A lone histidine stands among the aliphatic and polar side chains of one helical face of FliS, offering a partner both a flat ring to lean against and nitrogens for hydrogen bonding. This flagellar protein, here from Planctomycetota, is the target, and the binder is a nanobody. Every structure and every verdict on binding below comes from computation, and none from experiment.

Target sequence: MEPLKQYQRRKFDSGLTRIEILLKLYDRLIGDLEMCRDAQREKNDSLLVKHQLDTHKAMTAILSGLRPEENEIAFNIARLLHFIMQKIDQDDYEPAIKIANSIQSGFRQIADQAIEMEHNGEIEPLPMTDSYESVG

Starting nanobody, numbered sequentially rather than by an antibody scheme: DVQLQESGGGLVQAGGSLRLSCAASGSISSFFMVGWWRQAPGKEREFVARILSGGSTLLADSVKGRFTISIDSAENTLALQMNRLKPEDTAVYYCFAFKLDFYWGQGTQVTVSS

The histidine is target H56. It shares a helix with V49, Q52, L53, K57 and T60, and the site extends to I88 and the acidic D45, D89 and D91. In the starting model, the nanobody's CDR1 and CDR3 gather around L53, its CDR2 reaches D89, and its framework lies over D45 and V49. The starting design serves as the current lead until a mutant surpasses it.

## G55E

The G55E mutant is predicted to bind worse. Binder G55, in CDR2, only grazes target D89, and with glutamate there the complex cannot be modelled reliably. Repulsion between carboxylates is a possible cause, as is the loss of glycine's backbone freedom. The glycine stays.

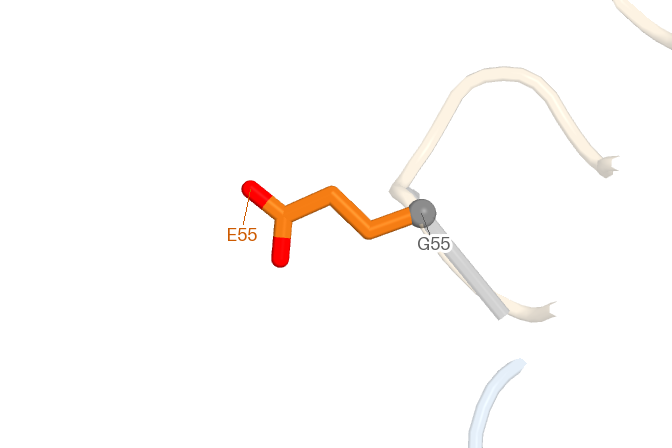
G55E laid onto the earlier pose, with the old side chain gray and the new one orange; target residues, blue in these close-ups, are too distant to be drawn here. Each close-up shows one of several predicted models, with close polar atoms joined by dashes; the text follows the consensus of the predictions, so the two can differ.

## F102L

With F102L, predicted affinity rises. The phenylalanine in CDR3 rests against target L53, whereas the smaller leucine makes no consistent contact with the target. The contacts do not explain the gain, though the ring is evidently dispensable. This mutant becomes the current lead.

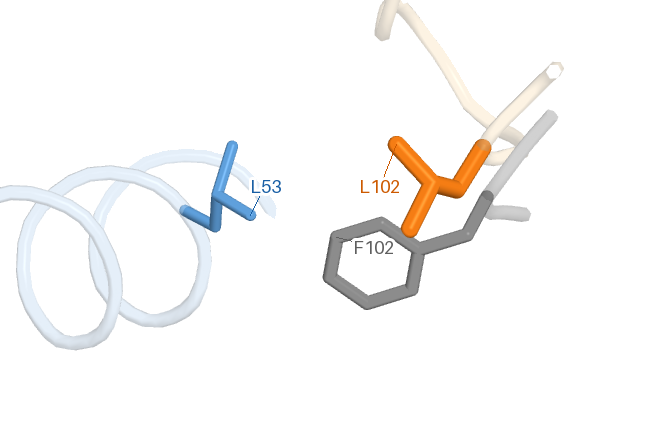
F102L beside target L53.

## G54T

Predicted affinity falls sharply with G54T. Binder G54 hydrogen-bonds through its CDR2 backbone to target D89, and the threonine mutant has no dependable modelled arrangement. A β-branched residue restricts the backbone and adds bulk, either of which could spoil so close an approach. The mutation is dropped.

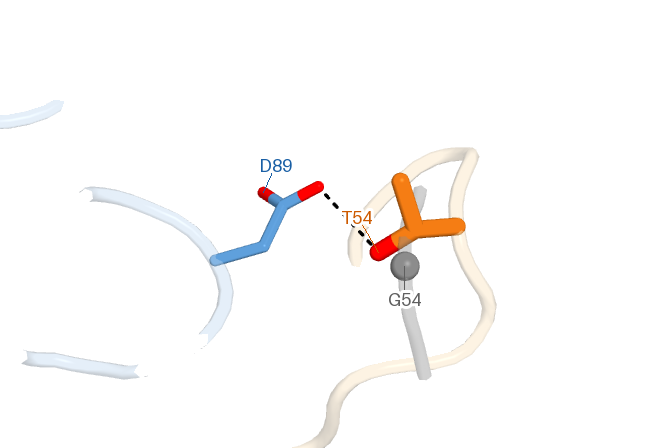
G54T beside target D89.

## G55K

G55K is predicted to bind worse than the current lead. In that lead, the backbone of binder G55 forms a hydrogen bond to target D89. Lysine loses the bond and finds no lasting partner, despite the nearby acid. Since both charges fare poorly here, the position probably depends on glycine's size or flexibility, and G55 is retained.

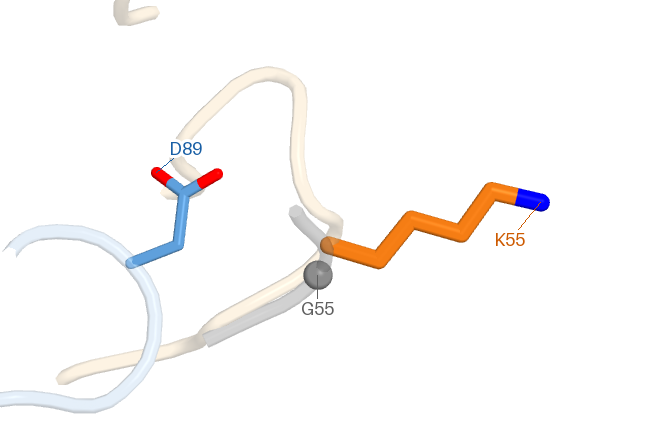
G55K beside target D89.

## L52F

Enlarging a CDR2 side chain with L52F lowers predicted affinity. Binder L52 nestles against target I88 and D89. Phenylalanine keeps both and also reaches target Q52, but binder F32 loses its hold on that glutamine, and the bond from binder G55 to target D89 disappears. The ring seems to gain its contact at its neighbors' expense, so leucine remains.

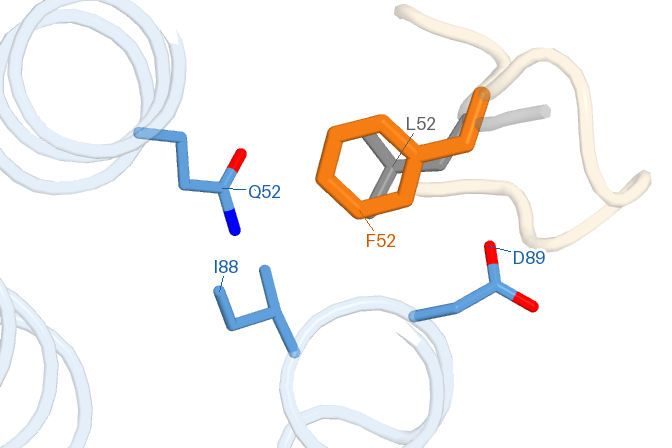
L52F with target Q52, I88 and D89.

## S56Y

The S56Y mutant is predicted to bind far worse. Binder S56, also in CDR2, lies against target D89, and with tyrosine no trustworthy model of the complex emerges. A plausible reading is that this stretch of loop runs too near the target to accommodate a ring. Serine is kept.

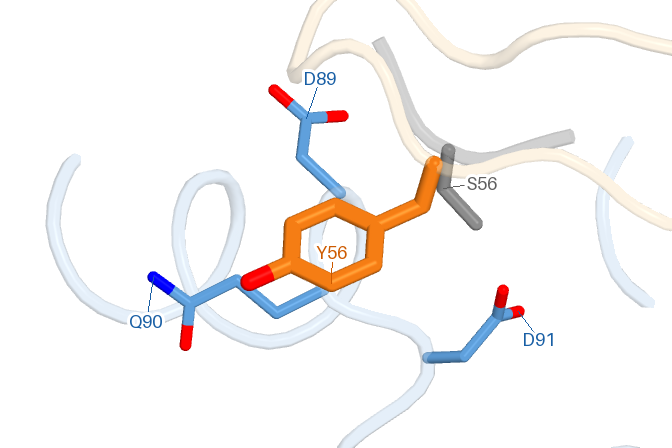
S56Y with target D89, Q90 and D91.

## F98R

F98R brings a large rise in predicted affinity. Binder F98, in CDR3, lies across target L53, H56 and K57. Arginine preserves that coverage and adds hydrogen bonds to target H56 and T60. Other contacts appear too: binder F32 meets target I88, binder W37 meets target K50, and binder F96 meets target L53.

Arginine probably suits this surface because its hydrocarbon stem can lie along the helix while its guanidinium group reaches polar atoms that a phenyl ring cannot satisfy. The current lead now carries F98R/F102L.

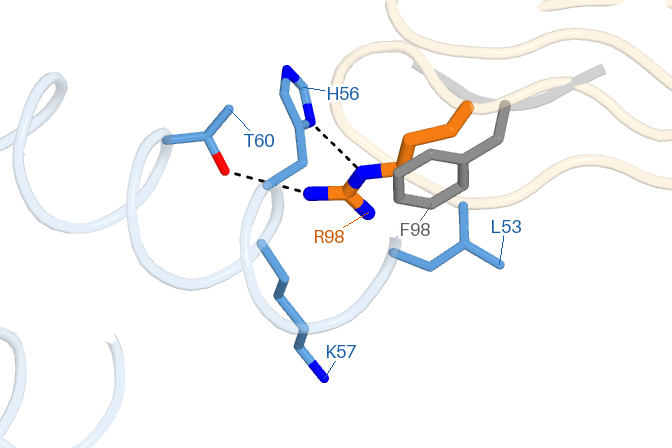
F98R with target L53, H56, K57 and T60.

## L58K

Predicted affinity is essentially unchanged by L58K. Binder L58, at the end of CDR2, touches target D45. Lysine keeps that contact, extends to target L48 and forms salt bridges with target D45 and D91, while binder K64 also pairs with D45.

In exchange, binder S56 loses its hydrogen bond to the target D89 backbone, binder F47 leaves target D45, and binder M33 leaves target Q52. These losses, together with the cost of stripping water from charged groups, may cancel the benefit. The current lead keeps leucine.

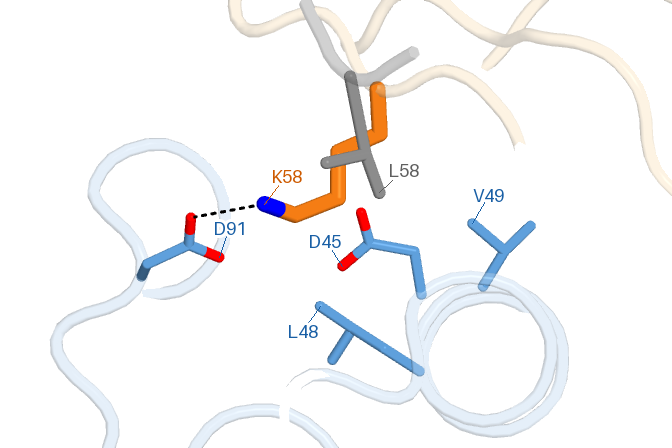
L58K with target D45, L48, V49 and D91.

## R98Y

The R98Y mutant is predicted to bind worse. Tyrosine still covers target L53 and H56, but gives up arginine's contact with K57 and its hydrogen bonds to H56 and T60. Binder W37 parts from target K50, and binder F96 and L102, both touching target L53 in the current lead, slip away. A hydroxyl on a rigid ring apparently cannot replace a flexible hydrogen-bond donor, and R98 stays.

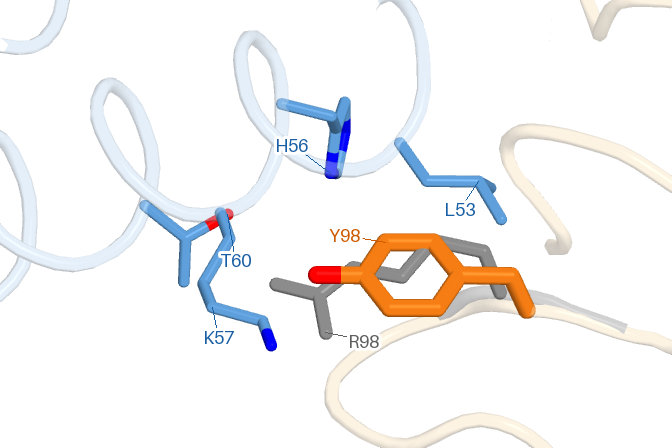
R98Y with target L53, H56, K57 and T60.

## M33A

Trimming CDR1 with M33A makes predicted affinity fall. Methionine spreads over target V49, Q52 and L53, whereas alanine just brushes L53. Binder F32 and R50 pick up contacts with target L53 and V49 respectively, but binder R98 loses its bond to target T60. The neighbors seem unable to make up for methionine's coverage of this nonpolar patch, so M33 is kept.

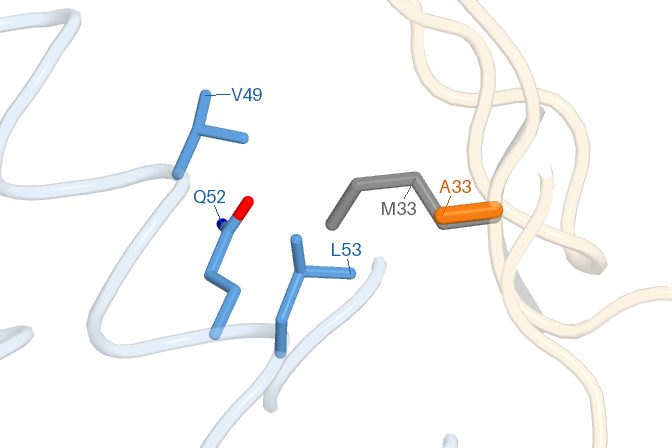
M33A with target V49, Q52 and L53.

## L52Q

L52Q is predicted to bind much worse. The new glutamine hydrogen-bonds to target H56, D91 and the backbone of I88, and still touches D89, but leucine's nonpolar contact with I88 is gone. Binder F32 also separates from target Q52 and I88, and binder M33 from target V49. Hydrogen bonds that largely replace bonds to water are probably poor payment for this lost packing. The current lead is unchanged.

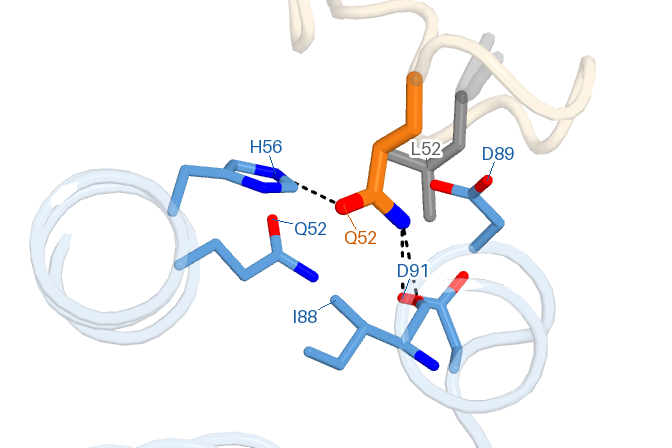
L52Q with target Q52, H56, I88, D89 and D91.

## L52R

Predicted affinity falls with L52R. Arginine trades leucine's snug fit against target I88 and D89 for hydrogen bonds to their backbones and a salt bridge with target D91. Framework W37 and F47 gain contacts with target V49 and S46, but binder F32 loses target Q52 and I88, and binder G54 loses its bond to target D89. Even a complementary charge appears not to offset the disturbance, and the mutation is set aside.

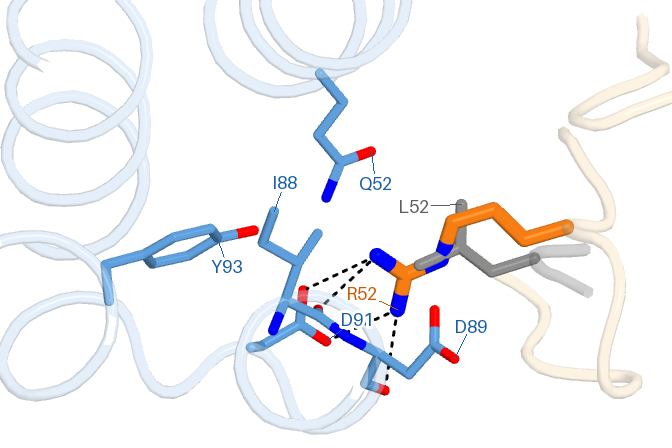
L52R with target Q52, I88, D89, D91 and Y93.

## L58W

The L58W mutant suffers a steep drop in predicted affinity. Locally, tryptophan does more than leucine: it keeps the contact with target D45, hydrogen-bonds to it and reaches target L48. The backbone of binder D61 bonds to D45 as well.

Farther off, binder F32 leaves target I88, and hydrogen bonds vanish between binder G55 and target D89 and between binder R98 and target T60. The bulky indole may shift the whole nanobody on the helices. L58 remains.

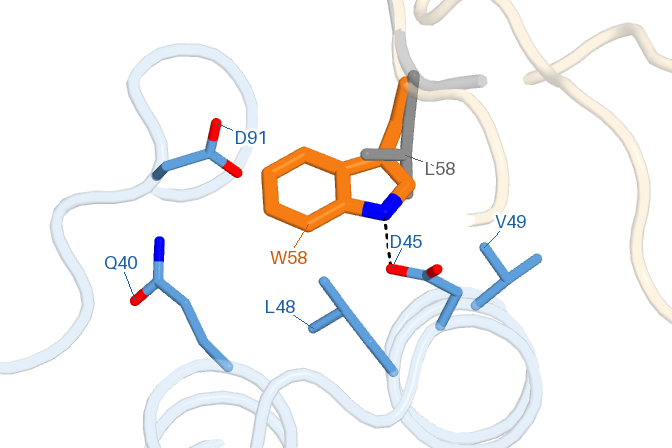
L58W with target Q40, D45, L48, V49 and D91.

## R98V

R98V is predicted to bind far worse. Valine touches target L53 and H56, but misses K57 and has no side-chain donor for H56 or T60. The backbone of binder K99 bonds to target H56 instead, while binder F32 and M33 lose target Q52 and binder W37 loses target K50. Lacking both length and polarity, valine presumably supplies little of what arginine does, and it is not carried forward.

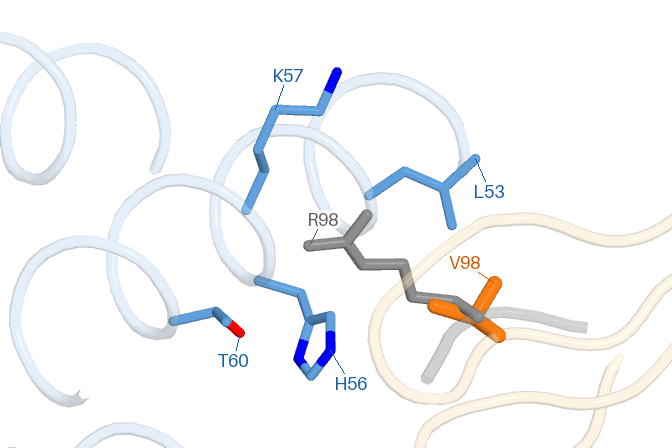
R98V with target L53, H56, K57 and T60.

## L102D

With L102D, the nanobody is predicted to bind better. Leucine touches target L53 in the current lead, while aspartate has no persistent contact with the target. Binder R98 gains a hydrogen bond to the L53 backbone, binder W37 moves from target K50 to V49, and binder F32 and M33 lose target I88 and Q52 respectively.

The benefit may be indirect, through the seating of CDR3, but these mixed changes do not establish a cause. The current lead becomes F98R/F102D relative to the start.

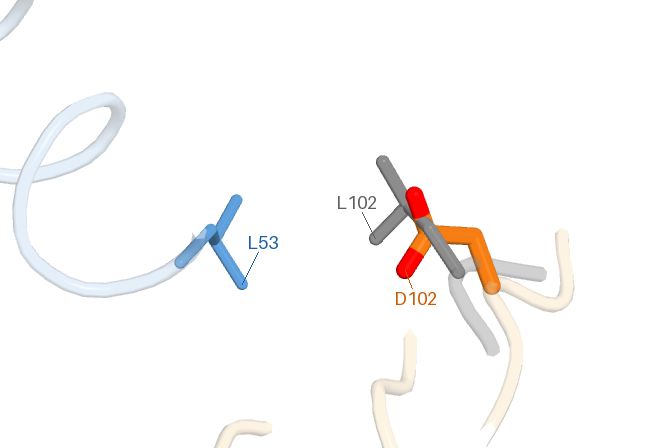
L102D beside target L53.

## L52H

The L52H mutation lowers predicted affinity. Histidine stays against target D89 and both touches and hydrogen-bonds to D91, but abandons I88. CDR2 then changes partners: binder S53 bonds to target D89, binder S56 bonds to target D91, and the original links from binder G54 and S56 to D89 are lost. Like the other replacements here, histidine disturbs surrounding contacts, suggesting that leucine's shape matters along with its nonpolar character. L52 is retained.

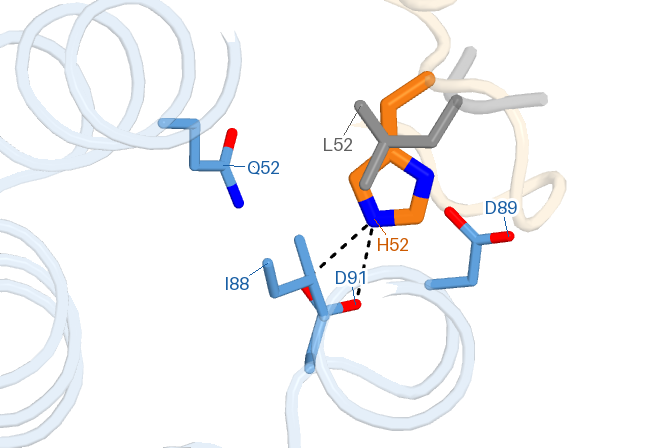
L52H with target Q52, I88, D89 and D91.

## R98Y alongside D102

In the background containing D102, R98Y is predicted to bind worse. Here arginine lies against target L53 and H56, hydrogen-bonding to the backbone of the former and to the histidine. Tyrosine covers both and adds target K57, yet makes neither bond. Binder F32 also loses target M85, and binder L52 loses target I88. The same result in both backgrounds supports the inference that coverage alone is insufficient, and arginine stays.

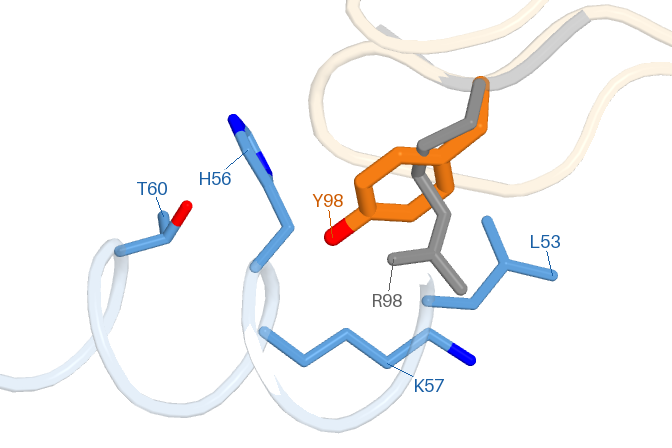
R98Y with target L53, H56, K57 and T60.

## L58E

Predicted affinity falls a long way with L58E. Leucine sits against target D45, and the glutamate mutant cannot be placed on the target with any certainty. Repulsion from target D45 and D91 is a likely explanation, consistent with lysine being tolerated at this position. The mutation is discarded.

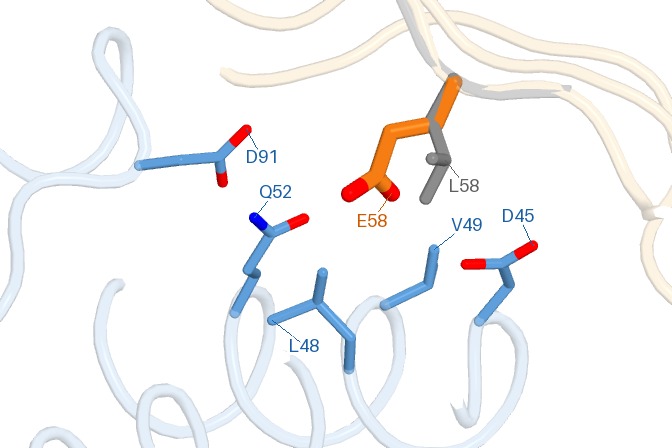
L58E laid onto the earlier pose, with target D45, L48, V49, Q52 and D91.

## What the target asks of a binder

The best design overall is F98R/F102D, which has a confidently modelled interface and is predicted to bind far better than the starting nanobody.

Its sequence: DVQLQESGGGLVQAGGSLRLSCAASGSISSFFMVGWWRQAPGKEREFVARILSGGSTLLADSVKGRFTISIDSAENTLALQMNRLKPEDTAVYYCFARKLDDYWGQGTQVTVSS

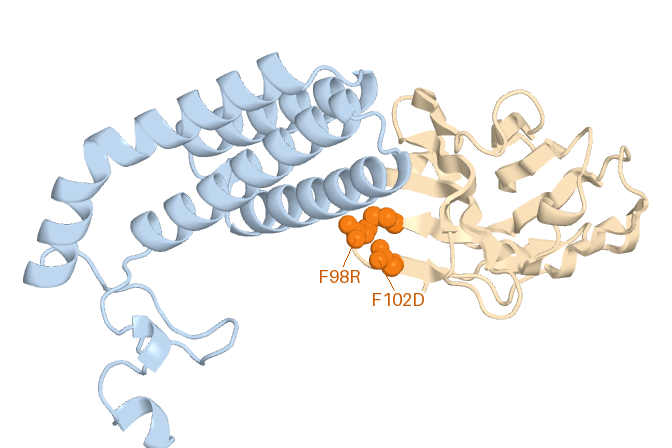
The whole final complex, with the target pale blue, the binder pale orange and the side chains that differ from the start as orange spheres.

The predictions favor nonpolar cover over target V49 and L53, supplied by binder F32, M33, W37, F47 and F96, although only M33 among these is tested by mutation. At target H56 they favor a long side chain that both packs and donates hydrogen bonds: arginine at binder position 98 outperforms phenylalanine, tyrosine and valine. Position 102 needs no direct contact, and aspartate does best among the residues tried.

Around target I88 and D89, the models prefer a compact CDR2, with leucine at binder position 52, glycines at 54 and 55, and serine at 56. Facing target D45, position 58 accepts leucine or lysine. The changes to avoid are added bulk in CDR2, an acid at position 58, alanine in place of M33, and polar replacements for L52, whose new bonds come with lost packing and lower predicted affinity.